Mutational analysis of a nanobody designed against N-(5'-phosphoribosyl)anthranilate isomerase

The target was N-(5'-phosphoribosyl)anthranilate isomerase from Alphaproteobacteria, or possibly one domain of it: MSGQIWTMFAATSPFSPEIWLRDVFDSKAVTHGQVIRRKTRDIERYVGMQRFLDEVRQRGFQAVQNREQVIVFCNSAPIRRLV

The starting nanobody, numbered sequentially along the chain like the target, was: EVQLVESGGGLVQPGGSLRLSCAASGFTDDFYIISWVRQAPGKGLEWIGRIFQAGATEYNPSLKSLVTISRDNSKNTLYLQMNSLRAEDTATYYCATEEFGDSGLGFAYWGQGTTVTVSS

Computed backbone of the complex, before any changes:
Amino acid sequence: MSGQIWTMFAATSPFSPEIWLRDVFDSKAVTHGQVIRRKTRDIERYVGMQRFLDEVRQRGFQAVQNREQVIVFCNSAPIRRLV
Amino acid sequence: EVQLVESGGGLVQPGGSLRLSCAASGFTDDFYIISWVRQAPGKGLEWIGRIFQAGATEYNPSLKSLVTISRDNSKNTLYLQMNSLRAEDTATYYCATEEFGDSGLGFAYWGQGTTVTVSS
């Protein structure tokens, strides 16, 4: 049926970090001003944290990191800590 | 558990077209990348292209003019449209998820494949 193991790294072709980044920020959650979550390791490996945060800043969004994930608030509303 | 099921393969004449489907299920993450990959008899794997969560695509430059990858957001189904098929396109076609592993970007979950035969 389907495979569940890591295989075939030799089939990997060049990967475009900018296309990944654009796809993240073109999602419906982002365009609707919601909240997205991405793994810190994925961000670092796909585009690098600096480039990702530059995009967040350019859009006027805010981001926080909690352990292994980055949370992006895809709007300009102030964040208020409740506890 | 992630499951990928390819369908739509079969016999097609040279110059013909075919659309393959990849039904995906079991994803718990909000983000994933899925690629189409093929393997001709006796050959290695050849990457065809990938599609990102919001629909952006990247293609193998040697195949870009012949293929189009798309998705149906409502059905968790991905498509590979192939045109102007030739005998060398005879292969088993797979969809597979892409994830970073210890050795870089690789294919994690695979479908069982669907076979395309291009013959007159």

All structures and binding changes were computed rather than measured, the changes reflecting how a structure prediction model rated each variant's interface.

1. The binder mutations R50I/Y109T gave weaker predicted binding than the starting design, which served as the first reference. R50, in CDR2, had hydrogen-bonded to the backbone of target P14 and rested against F15, while Y109, in CDR3, had lain against target Q4. Isoleucine cannot supply that hydrogen bond, but the variant could not be placed reliably, and neither mutation could be singled out.

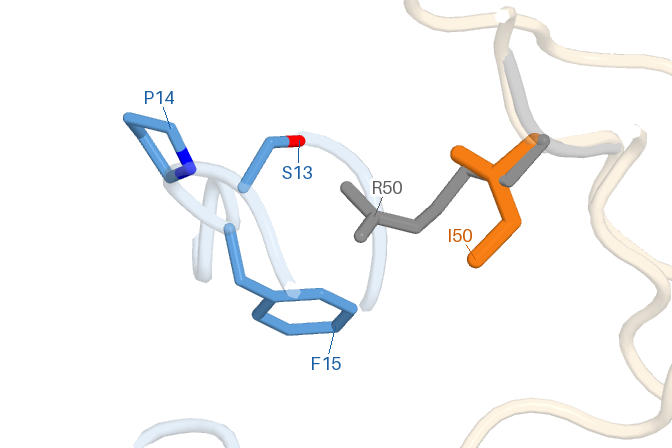
R50I, overlaid on the reference pose, with the old side chain in gray, the new one in orange and target S13, P14 and F15 in blue. The close-ups each come from a single predicted structure, whose polar contacts are dashed; some don't hold up in repeat predictions, and the text doesn't count them.

2. R50V/A54Y/G106V also ranked worse than the reference. Binder A54, in CDR2, had fitted against target D23 and S27, and G106, in CDR3, had only grazed target W6 and F9. No dependable binding mode emerged. Loss of the R50 hydrogen bond and crowding by the much larger tyrosine were both plausible causes.

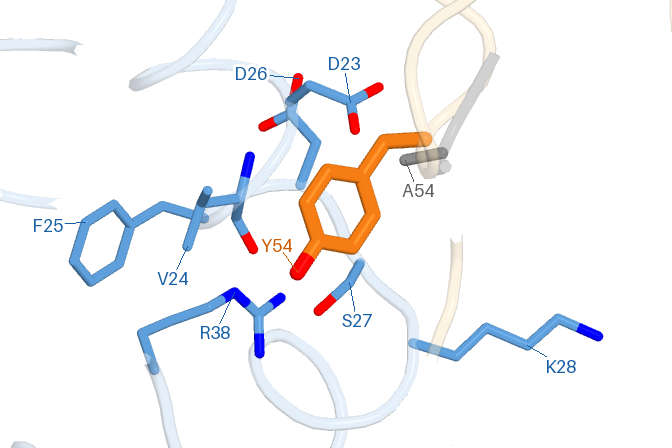
A54Y, superimposed on the reference pose, beside target D23 to K28 and R38.

3. F100M, in CDR3, left computed binding essentially unchanged. Like phenylalanine, methionine lay against target R45 and Y46, and it added contact with F15 and a backbone hydrogen bond to R45. Elsewhere, binder R50 lost its packing against target F15, and binder D102 its salt bridge to target R41. The site apparently accepted a nonaromatic hydrophobic side chain, but the mutation was not kept.

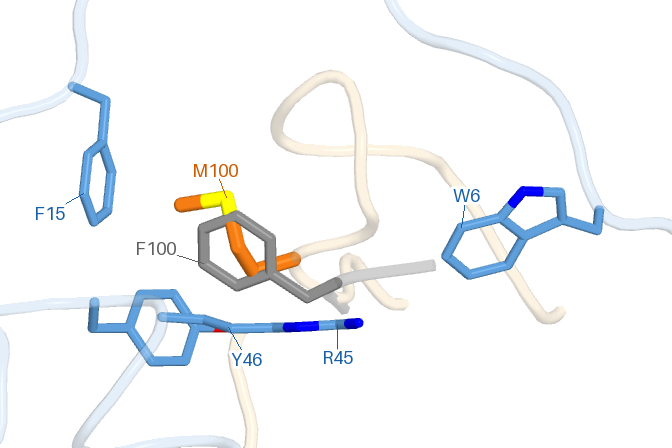
F100M among target W6, F15, R45 and Y46.

4. With A54K/D102G, computed binding went down. The mutations put a long cation where alanine had sat against target D23 and S27, and removed the CDR3 carboxylate that had paired with target R41. Either might have been costly, but the modelled placement was too uncertain to show what replaced those contacts.

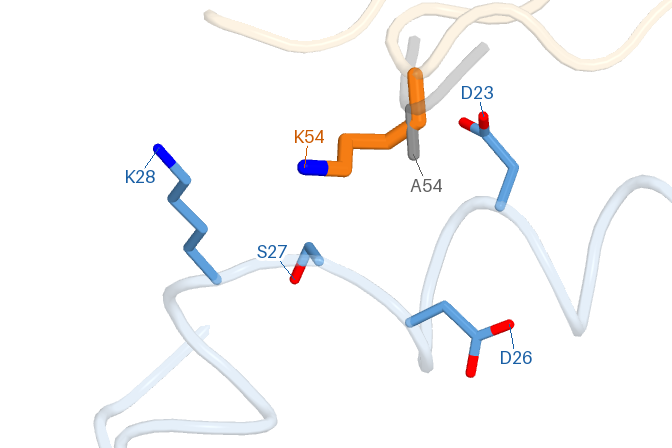
A54K with target D23, D26, S27 and K28.

5. The F52R/A108T design was expected to be a weaker binder than the reference. F52, in CDR2, had nestled among target F15, I19, W20 and D23, and A108, in CDR3, had touched target W6. A charged arginine would probably suit the largely hydrophobic site of F52 poorly, although there was no trustworthy pose to confirm this or to exclude an effect of the threonine.

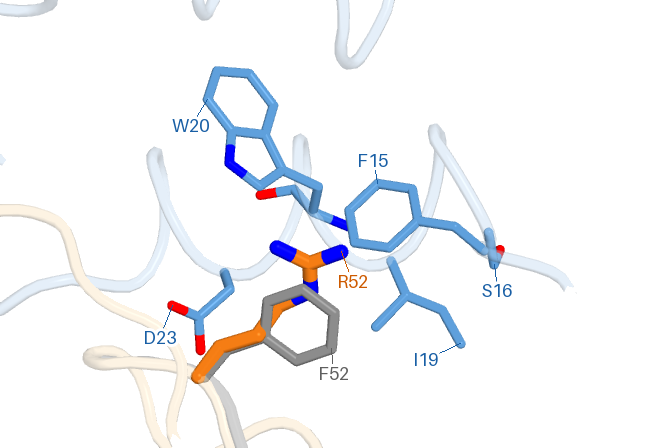
F52R, laid over the reference pose, near target F15, I19, W20 and D23.

6. F31Y, in CDR1, made predicted binding stronger, and this design became the reference. The ring kept its contacts with target W20, V24 and R38, and the residue gained a hydrogen bond to D23. Tyrosine's hydroxyl was the likely reason, since it can donate to a carboxylate without sacrificing aromatic packing. Elsewhere, binder A108 gained a main-chain hydrogen bond with target I5, while binder D102 lost its salt bridge to target R41.

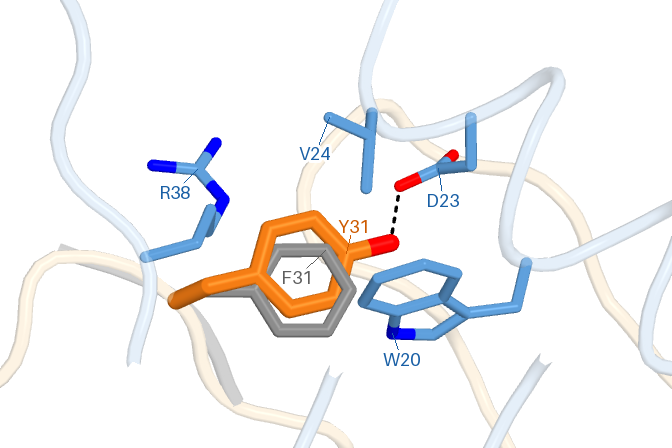
F31Y with target W20, D23, V24 and R38.

7. The modelled interface deteriorated when A54G/G101T/A108P was added to the new reference. G54 kept the backbone hydrogen bond to target D23 but lost alanine's packing against D23 and D26. In CDR3, T101 gave up glycine's backbone hydrogen bond to target R45, although binder D102 now formed a salt bridge with that arginine. P108 bonded to the main chain of target Q4 instead of I5. The cost could not be apportioned among these changes.

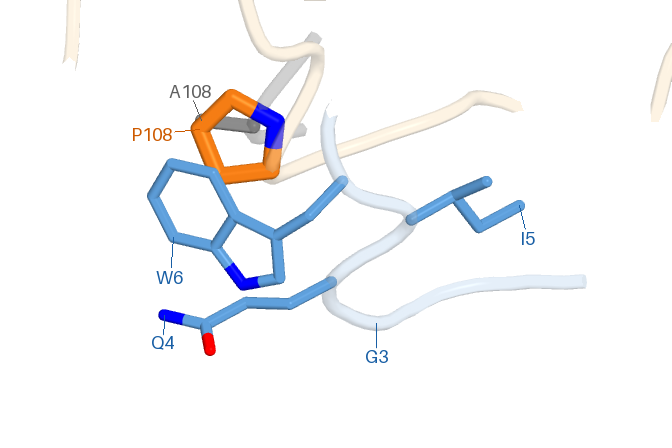
A108P alongside target G3, Q4, I5 and W6.

8. I33N/F52M/L105I ranked far worse than the reference. In CDR1, I33 had touched target Y46; in CDR3, L105 had touched both F15 and Y46; and binder F52 had covered the target patch around I19 and W20. The variant had no reliable pose. Introducing a polar amide, removing a ring and altering side-chain branching may together have disrupted the hydrophobic centre of the interface.

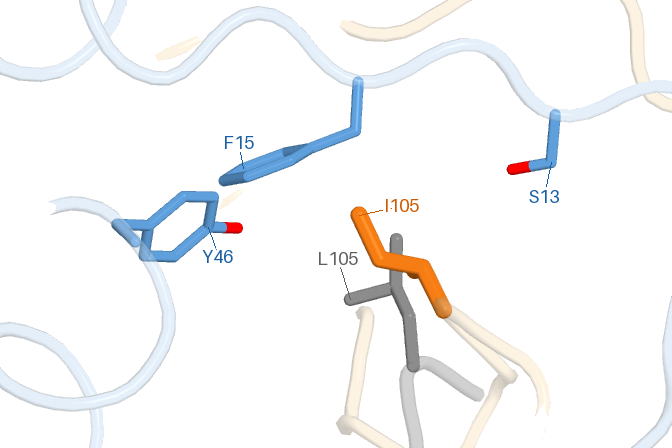
L105I with target S13, F15 and Y46.

9. Computed binding went up with F52Y/F100I/G101T, and all three mutations were carried forward. Y52 stayed against target I19, W20 and D23 but no longer packed against F15. I100 retained target R45 and Y46, adding contact with D42 and a backbone hydrogen bond to R45, which T101 now only brushed. Binder D30 and D102 gained salt bridges to target R38 and R45, respectively, and binder Y31 settled against target D23. Better charge pairing may have contributed, but no single mutation could be credited.

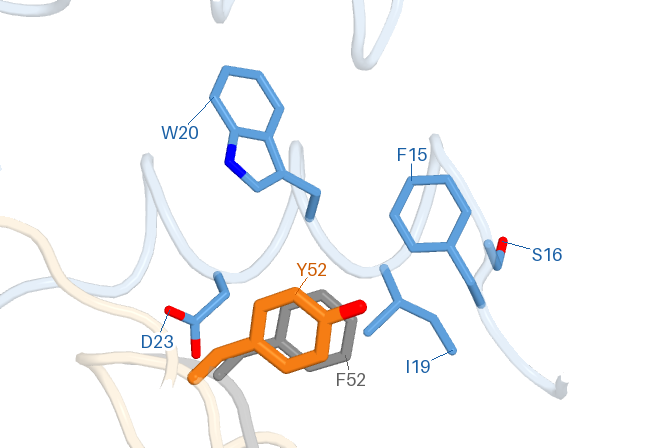
F52Y beside target F15, S16, I19, W20 and D23.

10. Predicted binding was much weaker for Y31F/L105F. Binder position 31 lost its hydrogen bond and packing with target D23, though it regained W20. F105 exchanged leucine's contact with target F15 for packing and a main-chain hydrogen bond with F9, while keeping Y46. New backbone bonds from CDR3 to target R41 and R45 did not compensate. Design 6 suggested that the missing hydroxyl explained part of the decline, but the bulkier F105 may also have mattered.

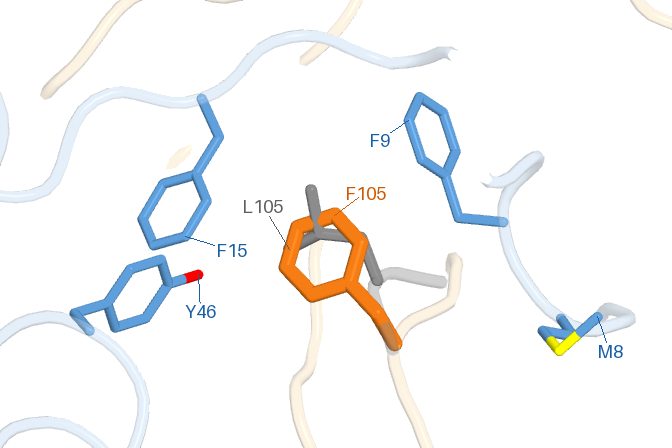
L105F among target M8, F9, F15 and Y46.

11. Y109N ranked about level with the reference and was not retained. Tyrosine and asparagine alike made only glancing contact with target G3 and Q4, and the neighbouring binder framework residue W110 lost its contact with G3. The aromatic ring at this peripheral position therefore seemed dispensable.

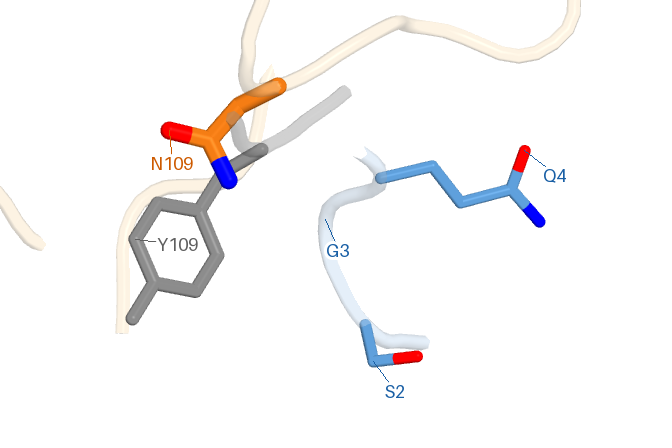
Y109N near target S2, G3 and Q4.

12. Y31W/E99M caused the modelled interface to deteriorate sharply. W31 lay against target R38 and K39, abandoning tyrosine's contacts with D23 and V24, including the hydrogen bond. In CDR3, E99 had made no consistent contact, and M99 scarcely reached target T7. Although the binder gained contacts with target Q4, I5 and M8, the result again fitted a preference for tyrosine at position 31, without ruling out harm from E99M.

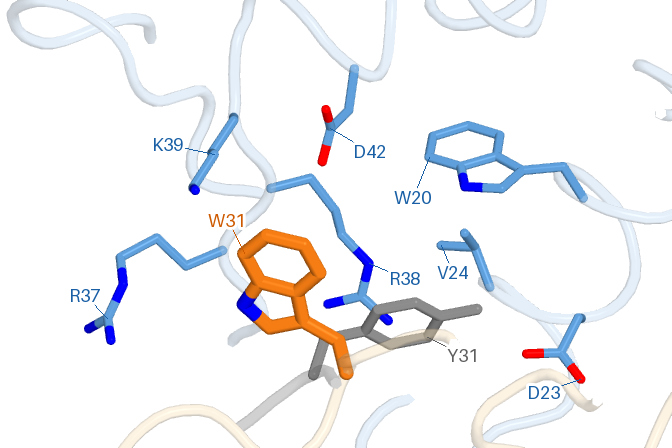
Y31W with target W20, D23, V24, R38 and K39.

13. R50I/E58P, both in CDR2, gave a design expected to be a much weaker binder. In this reference R50 only skimmed target S13 to F15, whereas E58 lay against target F15 and I19 and hydrogen-bonded to the S16 backbone. The variant's placement was uncertain. Proline lacks glutamate's carboxylate and constrains the main chain, so it may have disturbed this region, though its effect was not separated from that of R50I.

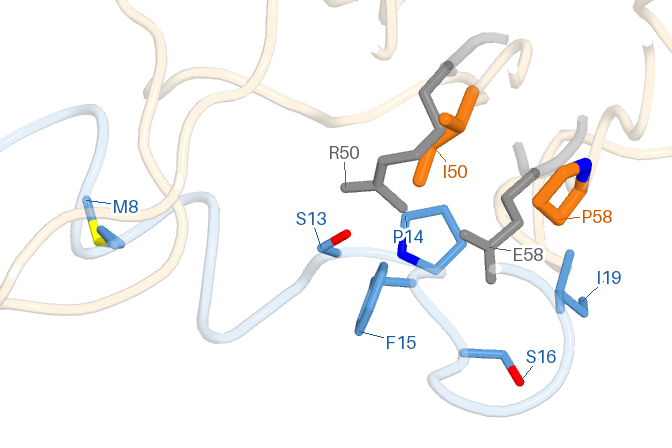
E58P and R50I with target S13, P14, F15, S16 and I19.

14. The modelled interface improved with Q53D/G106V, which became the reference. In CDR2, D53 made the same backbone hydrogen bond to target D23 as glutamine had. V106 packed against target T7 and M8, where glycine had merely grazed W6, while binder W110 lost contact with target G3. The added nonpolar surface against the target strand offered the most visible explanation, but neither mutation was tested alone.

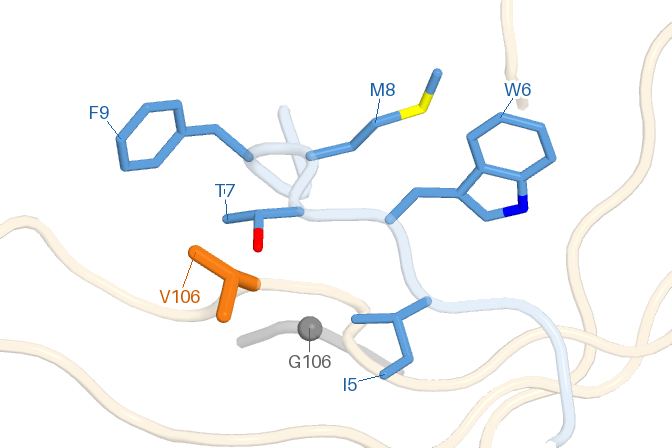
G106V alongside target I5, W6, T7, M8 and F9.

15. I33M/Y52L/D53H ranked worse than this reference. M33 packed against target F15 and Y46, where isoleucine had made only marginal contacts, and L52 and H53 kept their predecessors' partners. However, the binder shifted on the target, and its Y31 lost the hydrogen bond to target D23 and the packing against D23 and V24. The penalty may thus have been indirect, arising at a residue that was not mutated.

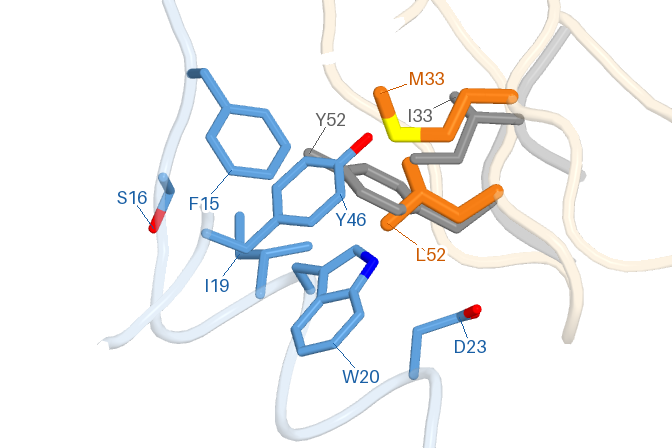
Y52L and I33M among target F15, I19, W20, D23 and Y46.

16. Computed binding fell steeply with D29K/L105Y. In CDR1, D29 had formed a salt bridge with target K39, and lysine put a like charge beside it instead. Y105 still touched target F15 but lacked leucine's main-chain hydrogen bond with A10, and binder Y31 lost its packing against target D23. Charge repulsion and a poorly accommodated ring could both have contributed.

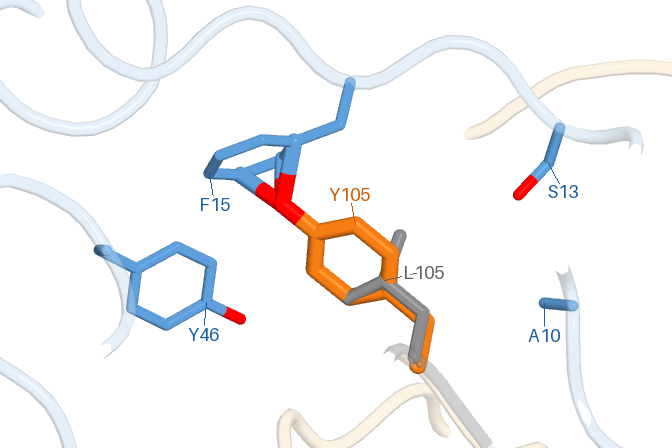
L105Y with target A10, S13, F15 and Y46.

17. A54K on its own made predicted binding far weaker. Lysine preserved the backbone hydrogen bond and packing with target D23 and traded D26 for S27, but its charge came close to target R38. Binder R50 also lost its hydrogen bond to the target S13 backbone, and binder W110 its contact with target W6. Despite the nearby aspartates, repulsion and added bulk probably unsettled the fit.

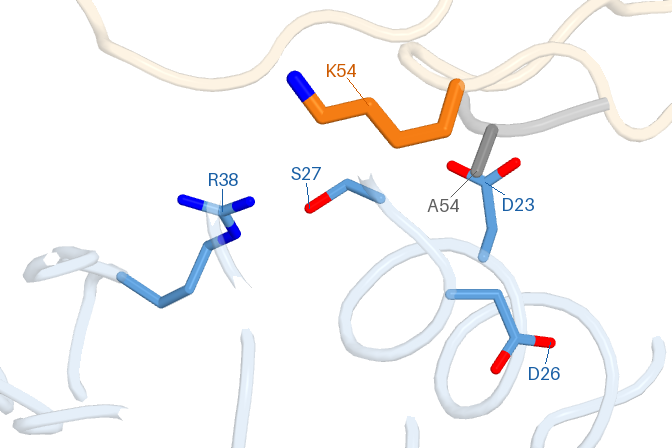
A54K beside target D23, D26, S27 and R38.

The best overall was design 14, which carried F31Y/F52Y/Q53D/F100I/G101T/G106V. It ranked far better than the starting nanobody, and its interface was predicted with confidence.

Its sequence was: EVQLVESGGGLVQPGGSLRLSCAASGFTDDYYIISWVRQAPGKGLEWIGRIYDAGATEYNPSLKSLVTISRDNSKNTLYLQMNSLRAEDTATYYCATEEITDSGLVFAYWGQGTTVTVSS

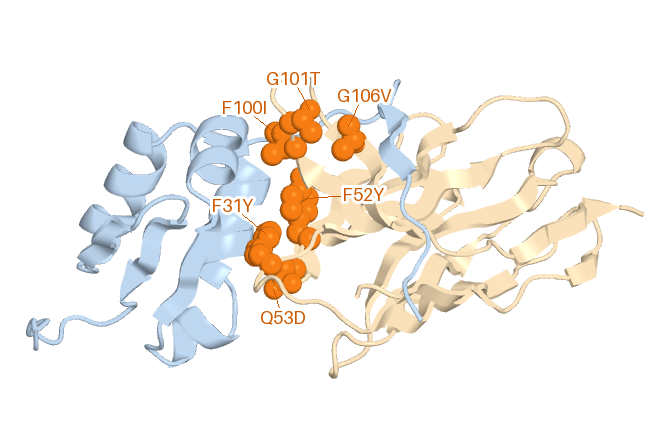
The final complex, with the target in pale blue, the binder in pale orange and the side chains that differ from the start as orange spheres.

The predictions favoured a binder organised around target D23, which received backbone hydrogen bonds from binder residues 53 to 56 and a further bond from Y31. Tyrosine at 31 was the only improvement isolated by a single mutation. Nearby, the best designs had an aromatic residue at 52, against target I19 and W20, and alanine at 54. Lysine at 54 was unfavourable by itself, while glycine and tyrosine appeared only in combinations that ranked worse.

In CDR3, the predictions favoured medium-sized hydrophobic side chains: I100 against target F15, R45 and Y46, L105 against F15, and V106 against T7 and M8. Position 100 also accepted phenylalanine or methionine, and position 109 needed no ring. Around this core, binder D29, D30 and D102 paired with target K39, R37 and the R41 and R45 pair, respectively, while binder R50 and E58 hydrogen-bonded to the target loop from S13 to S16. Framework L45, W47 and W110 added packing.

The predictions argued against lysine at binder positions 29 or 54, near the target's basic residues, and against replacing R50, E58 or Y31, removing the ring at 52 or introducing one at 105. Most of these cautions rested on combined mutations and were less certain than the preferences for Y31 and against K54.